Designing a minibinder against bacterial collagenase NC10/endostatin

This site on bacterial collagenase NC10/endostatin poses a problem of mixed chemistry. Arginines, histidines and acidic side chains lie beside small nonpolar patches, and much of the surface is made of loops. Polar groups give up water when they are covered, so a binder has to repay that cost with suitable partners. Here a helical binder of 66 residues goes through successive trials, each applying mutations to the running best. All structures and binding effects described are inferred by computation, and none is measured.

The target sequence, which may be a single domain of the protein, is: MAHTGKRALPAVLLALGFLTPAAAQQPGEMSFFVTSAGPGQGADLGGLAGADAHCQRLAQAAGAGGHSWRAYLSTQGAGAVHARDRIGRGPWRNRSGVVIAQSVADLHSAANALTKQTALTEAGAVVNGRGDTPNTHDILTGSQPDGTAFPAGEDRTCRNWTSSTEGAAMVGHSDRIGLRDDAESVSWNTSHPSRGCSAPALQASGGAGLFYCFAVD

The starting binder is: MKYTWEDVKAMSMEQFIEFYDARMADPNSDLPPELRQQLEAGAAAGATDEDHQEMFIKYLKKQEQQ

Modelled complex:
């Protein structure tokens, strides 16, 4: 019966149904996310090492643990570390497969593809932003617009990510929206300092201790 | 009032936080009672500093139209 191919047609459809949709492999291709939650100590992330471990833990839970992950965070003072030097070379894809940036230079240019809708968490959720309740669009970076560290002086890193009390952290807006239409208000990485370093202080200025995570490989 | 909505809008977040905190901490400050009430209600409902800055601006704009 040559038309038992109609039964093969259901088998072909079943085979396509058994071939896992691209969504089952999307987590392993993710190379950028916003953390869905901070470690729970405000801007005390346990330094850069603690922040990177948090990135890795969230990525592992989301099925992307096969990459090496680093937080987009700068430090200050002698031996300052620049966020741009920590994150590898790109390209980077969010949980939905959208390329955020092709390279470090692209990420720090007007051409990057970060928007509210592309700055997704490791689980593929949109981060609550301006107009949402709560607004959590303040993303910890401690970084200047070009991804470099701030000079020594005023704290922009909550004491290099070890304070949950004294200091302040430079934040960007994940949704690129603020009160004004100026460069700071719409910056993904350099909008304003936080009110402080505690979880309540971060919440009051519009954050939740979130940070960007990038795959370096 | 000593300030306009344009003055408040031009403040950086750091400047606004200092301006806001000083006025909220002083019950005899130059805050109009209605604005203080709105700001207090906002804080209780989880308004952010940016929300409070916007509330100042909207209030002052309304006063200019009157």
């Amino acid at each position: 019966m040559a038309h038992t191919g109609k039964r093969a047609l259901p088998a072909v459809l079943l085979a396509l149904g058994f071939l896992t949709p691209a969504a089952a492999q999307q987590p392993g291709e993710m190379s950028f996310f916003v953390t869905s939650a901070g470690p729970g100590q405000g801007a005390d992330l346990g330094g850069l090492a603690g922040a990177d471990a948090h990135c890795q833990r969230l990525a592992q839970a989301a099925g992307a643990g096969g990459h090496s992950w680093r937080a987009y965070l700068s430090t200050q003072g002698a031996g300052a570390v620049h966020a741009r030097d920590r994150i590898g070379r790109g390209p980077w894809r969010n949980r939905s497969g959208v390329v955020i940036a092709q390279s470090v230079a692209d990420l720090h240019s007007a051409a990057n593809a970060l928007t509210k809708q592309t700055a997704l968490t490791e689980a593929g959720a949109v981060v609550n932003g301006r107009g949402d309740t709560p607004n959590t669009h303040d993303i910890l970076t401690g970084s200047q617009p070009d991804g470099t560290a701030f000079p020594a002086g005023e704290d922009r890193t909550c004491r290099n990510w070890t304070s949950s009390t004294e200091g302040a952290a430079m934040v960007g807006h994940s949704d690129r929206i603020g009160l004004r239409d100026d460069a700071e208000s719409v910056s993904w990485n350099t909008s304003h300092p936080s009110r402080g370093c505690s979880a309540p202080a971060l919440q009051a200025s519009g954050g939740a201790g979130l940070f960007y995570c990038f795959a370096v490989d | 009032m000593k300030y306009t909505w344009e003055d408040v809008k031009a403040m950086s977040m750091e400047q606004f936080i200092e301006f806001y905190d000083a006025r909220m901490a002083d019950p005899n400050s130059d805050l109009p009672p209605e604005l203080r009430q709105q700001l207090e209600a906002g804080a209780a409902a989880g308004a952010t500093d940016e929300d409070h800055q916007e509330m100042f601006i909207k209030y002052l704009k309304k006063q200019e139209q009157q």

In the starting model, the binder's second helix places Met13 against target His192, Glu14 by target Arg156 and Pro193, and Ile17 and Asp21 at target Arg195. From its fourth helix, Asp49 also reaches target Arg195, while Glu50, Gln53, Glu54 and Ile57 gather around target Leu179, with both glutamates pairing with target Arg130. Throughout, residues numbered above 100 belong to the target and the others to the binder.

Trial 1 puts asparagine in place of Asp49 and aspartate in place of Glu54. In the modelled complex, this variant binds far less favorably than the starting design. Asp49 ordinarily forms a salt bridge with target Arg195 and a backbone hydrogen bond with Ala204, while Glu54 pairs with Arg130. Asparagine removes one charge and aspartate shortens the reach of the other, but the variant has no reliable bound structure to show which matters.

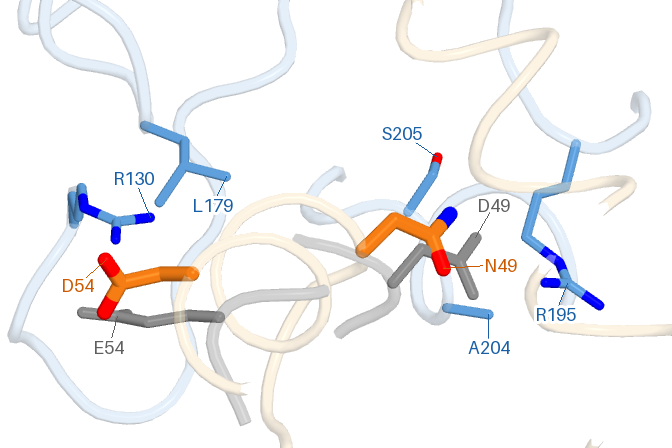
Asparagine in place of Asp49 and aspartate in place of Glu54 appear near target Arg130, Leu179 and Arg195, with old side chains gray, new ones orange and target residues blue. Only one of the repeated predictions is pictured each time, with dashes for its possible hydrogen bonds; a bond that most other predictions lack is treated as absent in the text.

Trial 2 puts threonine in place of Ile17 and glutamine in place of Lys62. Honestly, the prediction looks like a wash. Ile17 rests against target Arg195, which the smaller threonine only grazes, and position 62 has no lasting contact in either form. The salt bridge from binder Glu14 to target Arg156 also disappears, suggesting that it contributes little. The starting design remains the running best.

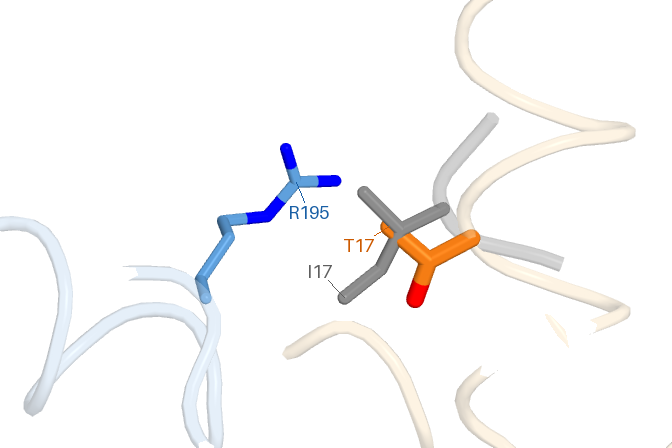
Threonine in place of Ile17 is shown beside target Arg195.

Trial 3 puts glutamine in place of Glu14 and tyrosine in place of Asp21. The computed outcome is a greatly destabilized complex. The original acids pair with target Arg156 and Arg195 respectively, and both replacements are neutral. Lost charge attraction or the bulk of tyrosine could be responsible, though the variant cannot be placed on the target with confidence.

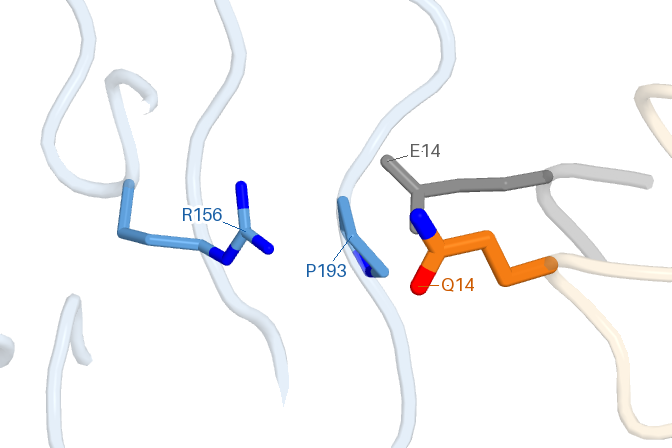
Glutamine in place of Glu14 is shown with target Arg156 and Pro193.

Trial 4 puts glutamate in place of Asp49 and arginine in place of Glu50. When modelled with the target, the variant binds far less favorably than the running best. Glu50 normally pairs with target Arg130 and hydrogen bonds to the backbone of Leu179, so arginine would bring a positive charge toward another. The longer acid at 49 may also fit poorly, but the new contacts are uncertain.

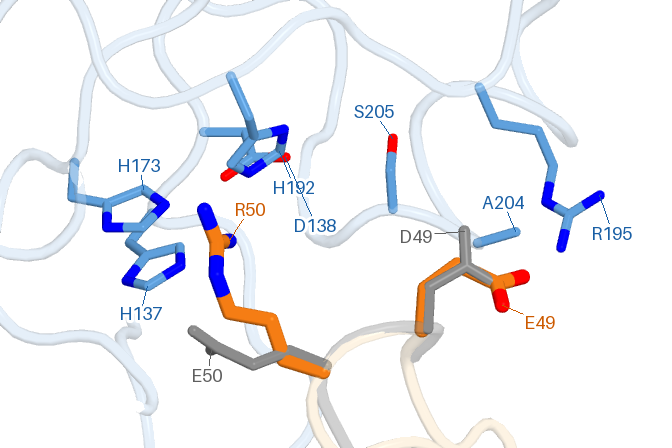
Arginine in place of Glu50 and glutamate in place of Asp49 are overlaid on the earlier design's pose, near target His137, Asp138 and Arg195.

Trial 5 puts aspartate in place of Lys9 and asparagine in place of Thr48. The mutant's predicted binding looks about the same. Lys9 lies against target Arg180, whereas Asp9 makes a backbone hydrogen bond to it, and Asn48 keeps threonine's contact with target Gly206. Binder Ile57 loses its contact with Leu179. These positions seem to allow some variation, and neither mutation is carried forward.

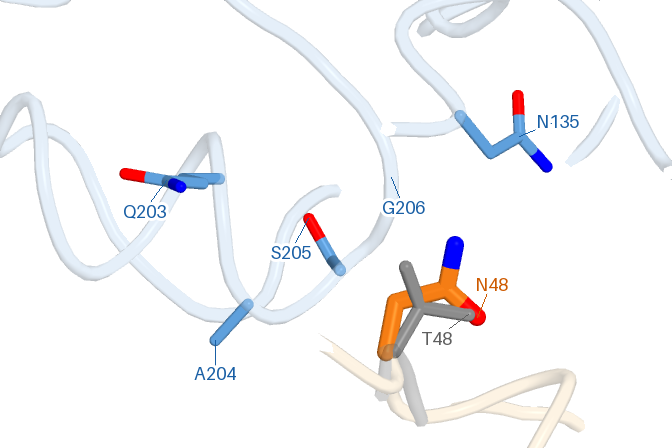
Asparagine in place of Thr48 is shown near target Asn135, Gln203 and Gly206.

Trial 6 puts aspartate in place of Glu14 and threonine in place of Asp49. The pair is predicted to destabilize the complex severely, and no dependable binding arrangement emerges. Position 14 keeps its charge, with less reach toward target Arg156, while threonine cannot replace the salt bridge to Arg195. Since the Arg156 pairing seems dispensable in trial 2, position 49 is the likelier cause.

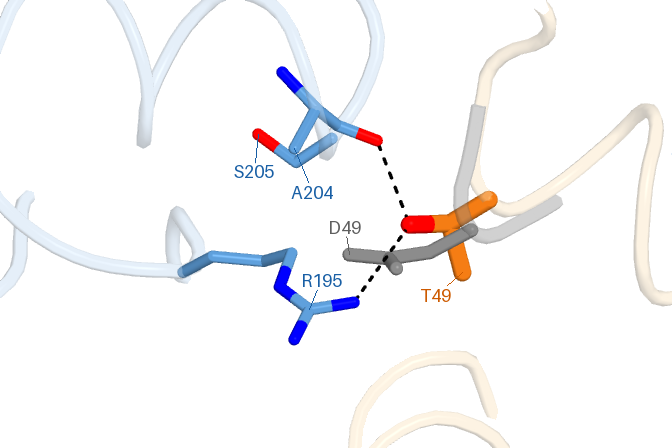
Threonine in place of Asp49 is shown with target Arg195, Ala204 and Ser205.

Trial 7 puts proline in place of Glu50 and methionine in place of Glu54. In the calculations, this variant binds far less favorably than the running best. Both acids that pair with target Arg130 are gone, and proline may also disturb the fourth helix by constraining its backbone. Without a trustworthy structure, these remain chemical inferences.

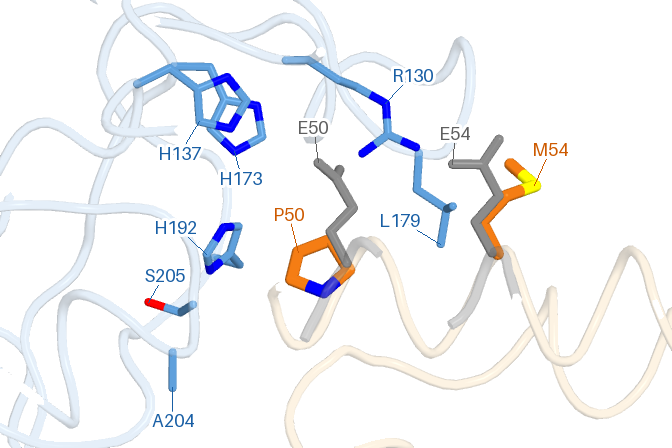
Proline in place of Glu50 and methionine in place of Glu54 are shown near target Arg130, His137 and Leu179.

Trial 8 puts aspartate in place of Thr48 and leucine in place of Glu50. Honestly, the prediction looks like a long step backward. Leucine can supply neither glutamate's salt bridge to target Arg130 nor its hydrogen bond to the Leu179 backbone, and Asp48 introduces a charge where threonine meets Gly206. The binder's placement is uncertain, but an acid at 48 apparently cannot stand in for one at 50.

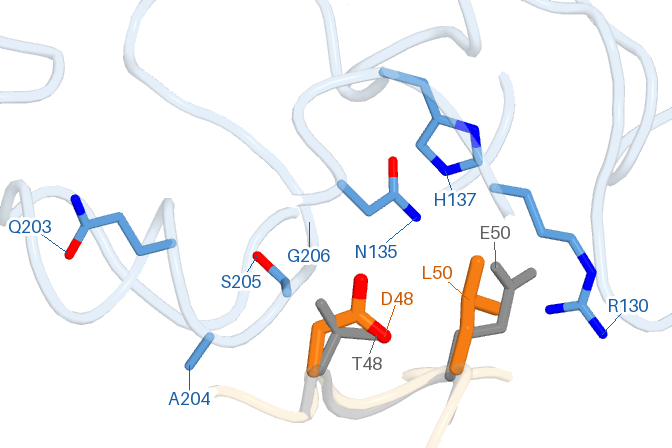
Leucine in place of Glu50 and aspartate in place of Thr48 are overlaid on the earlier design's pose, near target Arg130, His137 and Gly206.

Trial 9 puts glutamine in place of Met13 and valine in place of Ile17. The computed outcome is a more stable complex. Methionine simply lies against target His192. Glutamine keeps that contact and adds hydrogen bonds to His192 and the backbone of Ser205, while valine still rests on Arg195. An amide of similar length to methionine plausibly suits these polar neighbors better, although valine may share the credit. This variant becomes the running best.

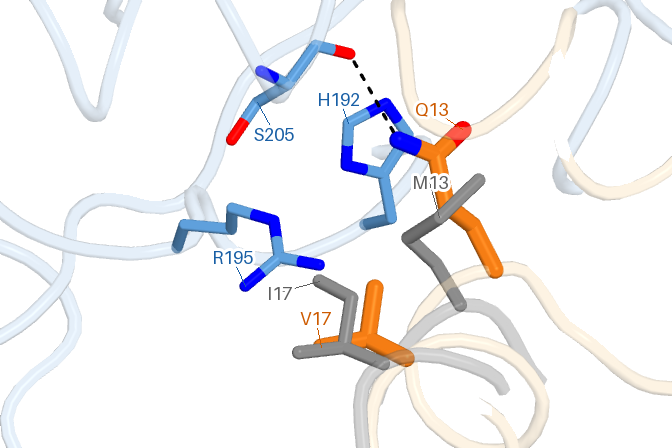
Glutamine in place of Met13 and valine in place of Ile17 are shown with target His192, Arg195 and Ser205.

Trial 10 puts asparagine in place of Ser12 and tryptophan in place of Asp49. The modelled variant binds far less favorably than the running best and finds no convincing position on the target. Ser12 only brushes target Arg180 and Glu184, whereas Asp49 lies against Arg195 and pairs with its charge. A large neutral ring at that closely fitted position probably explains most of the loss.

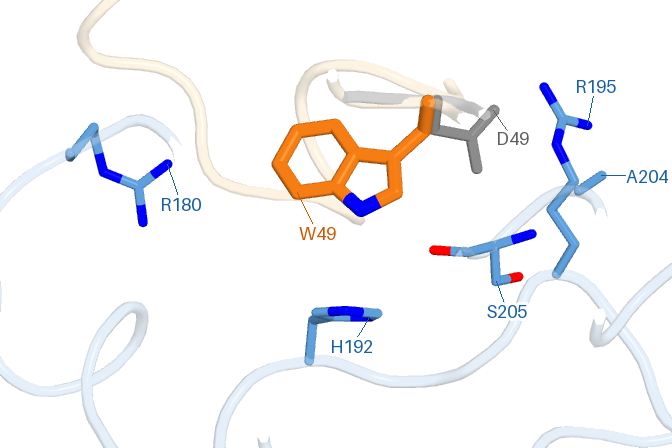
Tryptophan in place of Asp49 is overlaid on the earlier design's pose, near target His192, Arg195 and Ala204.

Trial 11 puts serine in place of Ala10 and leucine in place of Ser12. In the prediction, this mutant looks like a wash. Both positions only skim target Arg180 before and after, and position 12 trades a faint contact with Glu184 for one with Asp182. Binder Glu14 again loses its bridge to Arg156 without evident cost. The running best is unchanged.

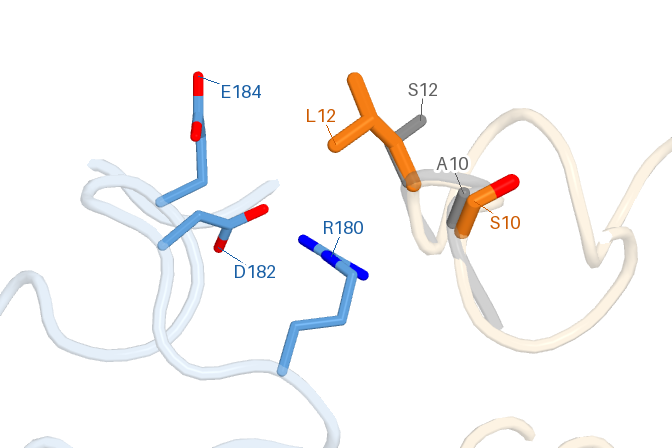
Leucine in place of Ser12 and serine in place of Ala10 are shown with target Arg180, Asp182 and Glu184.

Trial 12 puts glutamate in place of Ser12 and threonine in place of Glu50. The predicted effect is to destabilize the complex. Glu12 sits near the like charge of target Glu184, and Thr50 gives up the salt bridge to Arg130, scarcely reaching that residue or Leu179. Binder Val17 and Asp49 also lose their packing against Arg195. Added repulsion and lost attraction may both contribute.

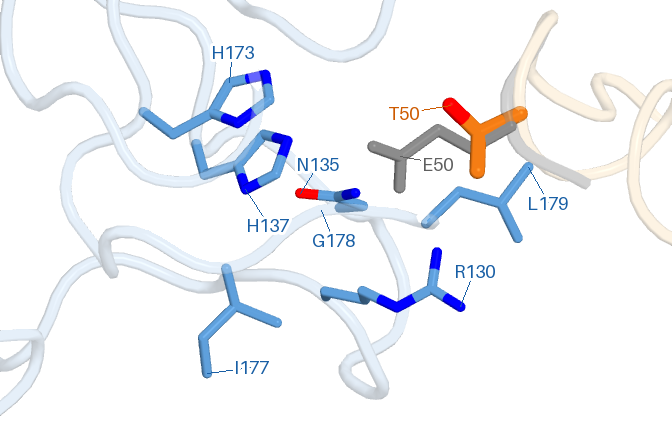
Threonine in place of Glu50 is shown near target Arg130, His137 and Leu179.

Trial 13 puts leucine in place of Tyr20 and proline in place of Glu54. In the computed complex, the variant binds far less favorably than the running best. Position 20 has only a glancing contact with target Arg195 either way. Pro54 still meets Leu179 but loses the Arg130 salt bridge, and with no backbone amide hydrogen it probably weakens the helix. New hydrogen bonds from binder Ala10 to Arg180 and Glu50 to His137 do not compensate, and Glu50 also comes close to the negative charge of target Asp138.

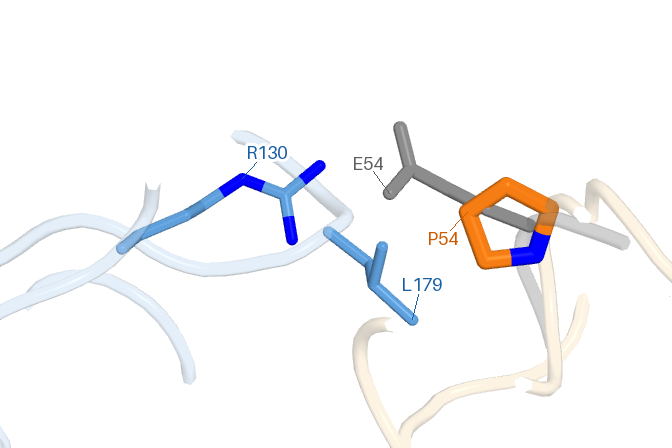
Proline in place of Glu54 is shown with target Arg130 and Leu179.

Trial 14 puts alanine in place of Gln53 and aspartate in place of Glu54. Honestly, the prediction looks like an improvement. Alanine, which favors helices, keeps the contact with target Leu179, while aspartate leaves that leucine but still pairs with Arg130. Elsewhere, binder Gln13 now meets Leu179, Glu50 hydrogen bonds to His137, and the backbone hydrogen bond to Arg180 passes from Met11 to Ala10. Glu14 loses both its Arg156 bridge and its unfavorable proximity to target Glu154.

The shorter side chains may let the binder settle more snugly, and both are carried into the new running best. Because Asp54 is acceptable here, the loss in trial 1 more likely comes from Asn49.

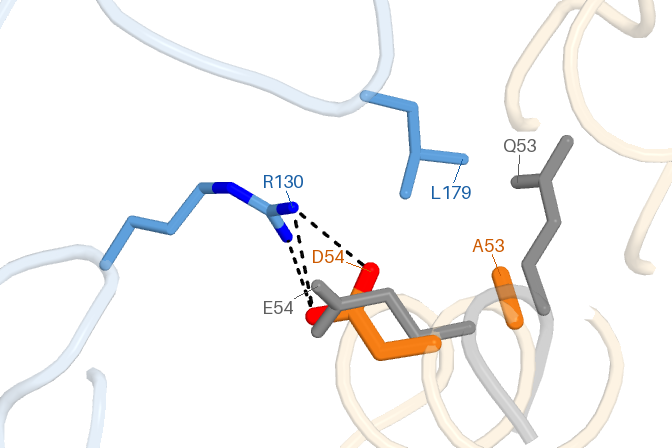
Aspartate in place of Glu54 and alanine in place of Gln53 are shown with target Arg130 and Leu179.

Trial 15 puts methionine in place of Gln13 and glutamate in place of Asp54. The computed outcome is a less stable complex. Methionine still touches target Leu179 and His192 but cannot keep the hydrogen bonds to His192 and Ser205. Either acid at 54 pairs with Arg130. Binder Glu50 also loses its bond to His137, and Glu14 again approaches Glu154. This supports a role for the Gln13 amide without isolating it.

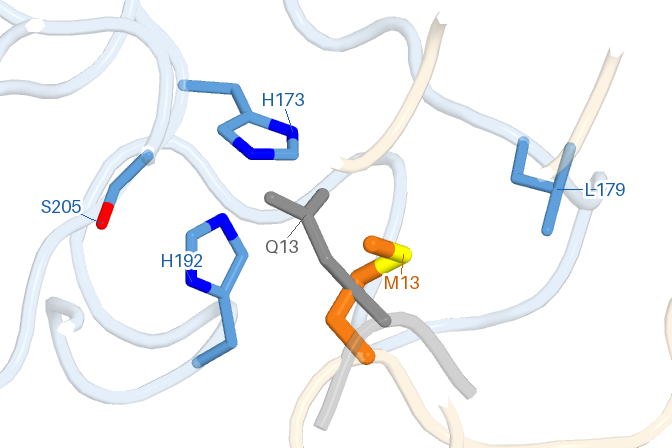
Methionine in place of Gln13 is shown with target His173, Leu179, His192 and Ser205.

Trial 16 puts glutamine in place of Ser12 and glutamate in place of Asp49. Modelled with the target, the variant binds far less favorably than the running best. Position 12 stays peripheral. Glu49 retains the salt bridge to target Arg195 and the backbone bond to Ala204, but its packing shifts from Arg195 to Ala204 and Ser205. The extra methylene may strain the fit, though the contacts alone do not explain so large a loss.

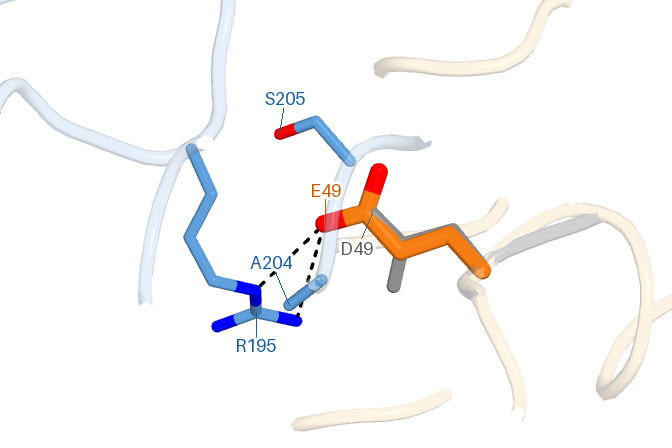
Glutamate in place of Asp49 is shown with target Arg195, Ala204 and Ser205.

Trial 17 puts tryptophan in place of Ser12 and tyrosine in place of Ala47. In predicted binding, the mutant looks like a step backward. Tryptophan lies against target Arg180, which serine hardly reaches, while tyrosine loses alanine's faint contact with Gln203. These small changes leave the cause unclear.

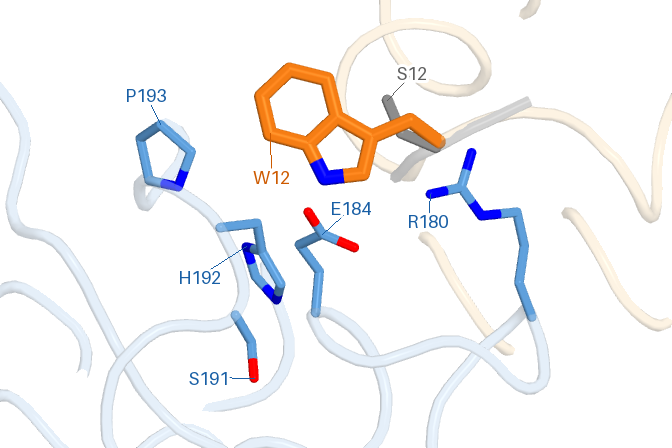
Tryptophan in place of Ser12 is shown near target Arg180, Glu184 and His192.

Trial 18 puts arginine in place of Thr48 and isoleucine in place of Asp49. The mutations are predicted to destabilize the complex greatly. Arg48 keeps the contact with target Gly206 and adds a hydrogen bond to the Gln203 backbone, and binder Glu50 gains contacts with Arg130 and Asn135. Ile49 preserves the backbone bond to Ala204 and touches Ser205, but loses the Arg195 salt bridge. That loss plausibly outweighs the additions.

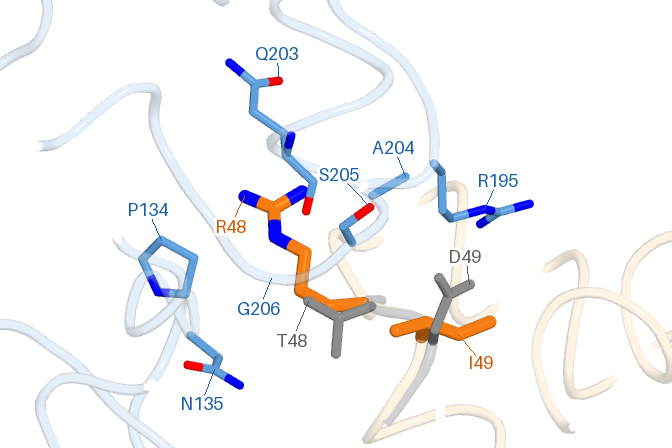
Arginine in place of Thr48 and isoleucine in place of Asp49 are shown near target Arg195, Gln203, Ala204 and Gly206.

The best design overall comes from trial 14. It carries glutamine in place of Met13, valine in place of Ile17, alanine in place of Gln53 and aspartate in place of Glu54. It is predicted to bind far more favorably than the starting design, with a confidently modelled interface.

Its sequence is: MKYTWEDVKAMSQEQFVEFYDARMADPNSDLPPELRQQLEAGAAAGATDEDHADMFIKYLKKQEQQ

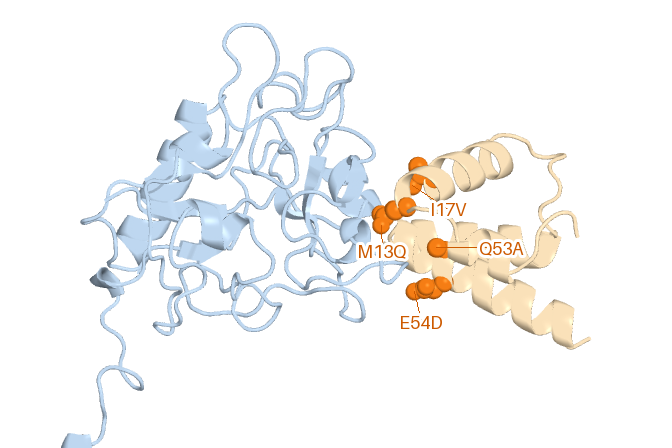
The final complex is shown with the target pale blue, the binder pale orange and the side chains that differ from the start as orange spheres.

The predictions favor a binder that meets the target's arginines with precisely placed acids. Binder Asp49 and Asp21 pair with target Arg195, and Glu50 and Asp54 pair with target Arg130. Position 49 appears to need aspartate specifically, since every variant that replaces it fares far worse, even with glutamate, although each carries a second mutation. Around these charges, the models favor glutamine at 13 to hydrogen bond with target His192 and Ser205, accompanied by valine at 17, and a small alanine at 53 against target Leu179, accompanied by the shorter acid at 54. Backbone hydrogen bonds from binder Ala10, Gly46 and Asp49 to target Arg180, Gln203 and Ala204 round out the interface.

Binder positions 9, 10, 12 and 48 accept some mutations without predicted gain, and the salt bridge to target Arg156 seems optional. The predictions argue against removing or reversing the charges that face Arg130 and Arg195, putting proline in the fourth helix, placing an acid beside target Glu184, or adding bulky aromatic residues together at loop positions 12 and 47.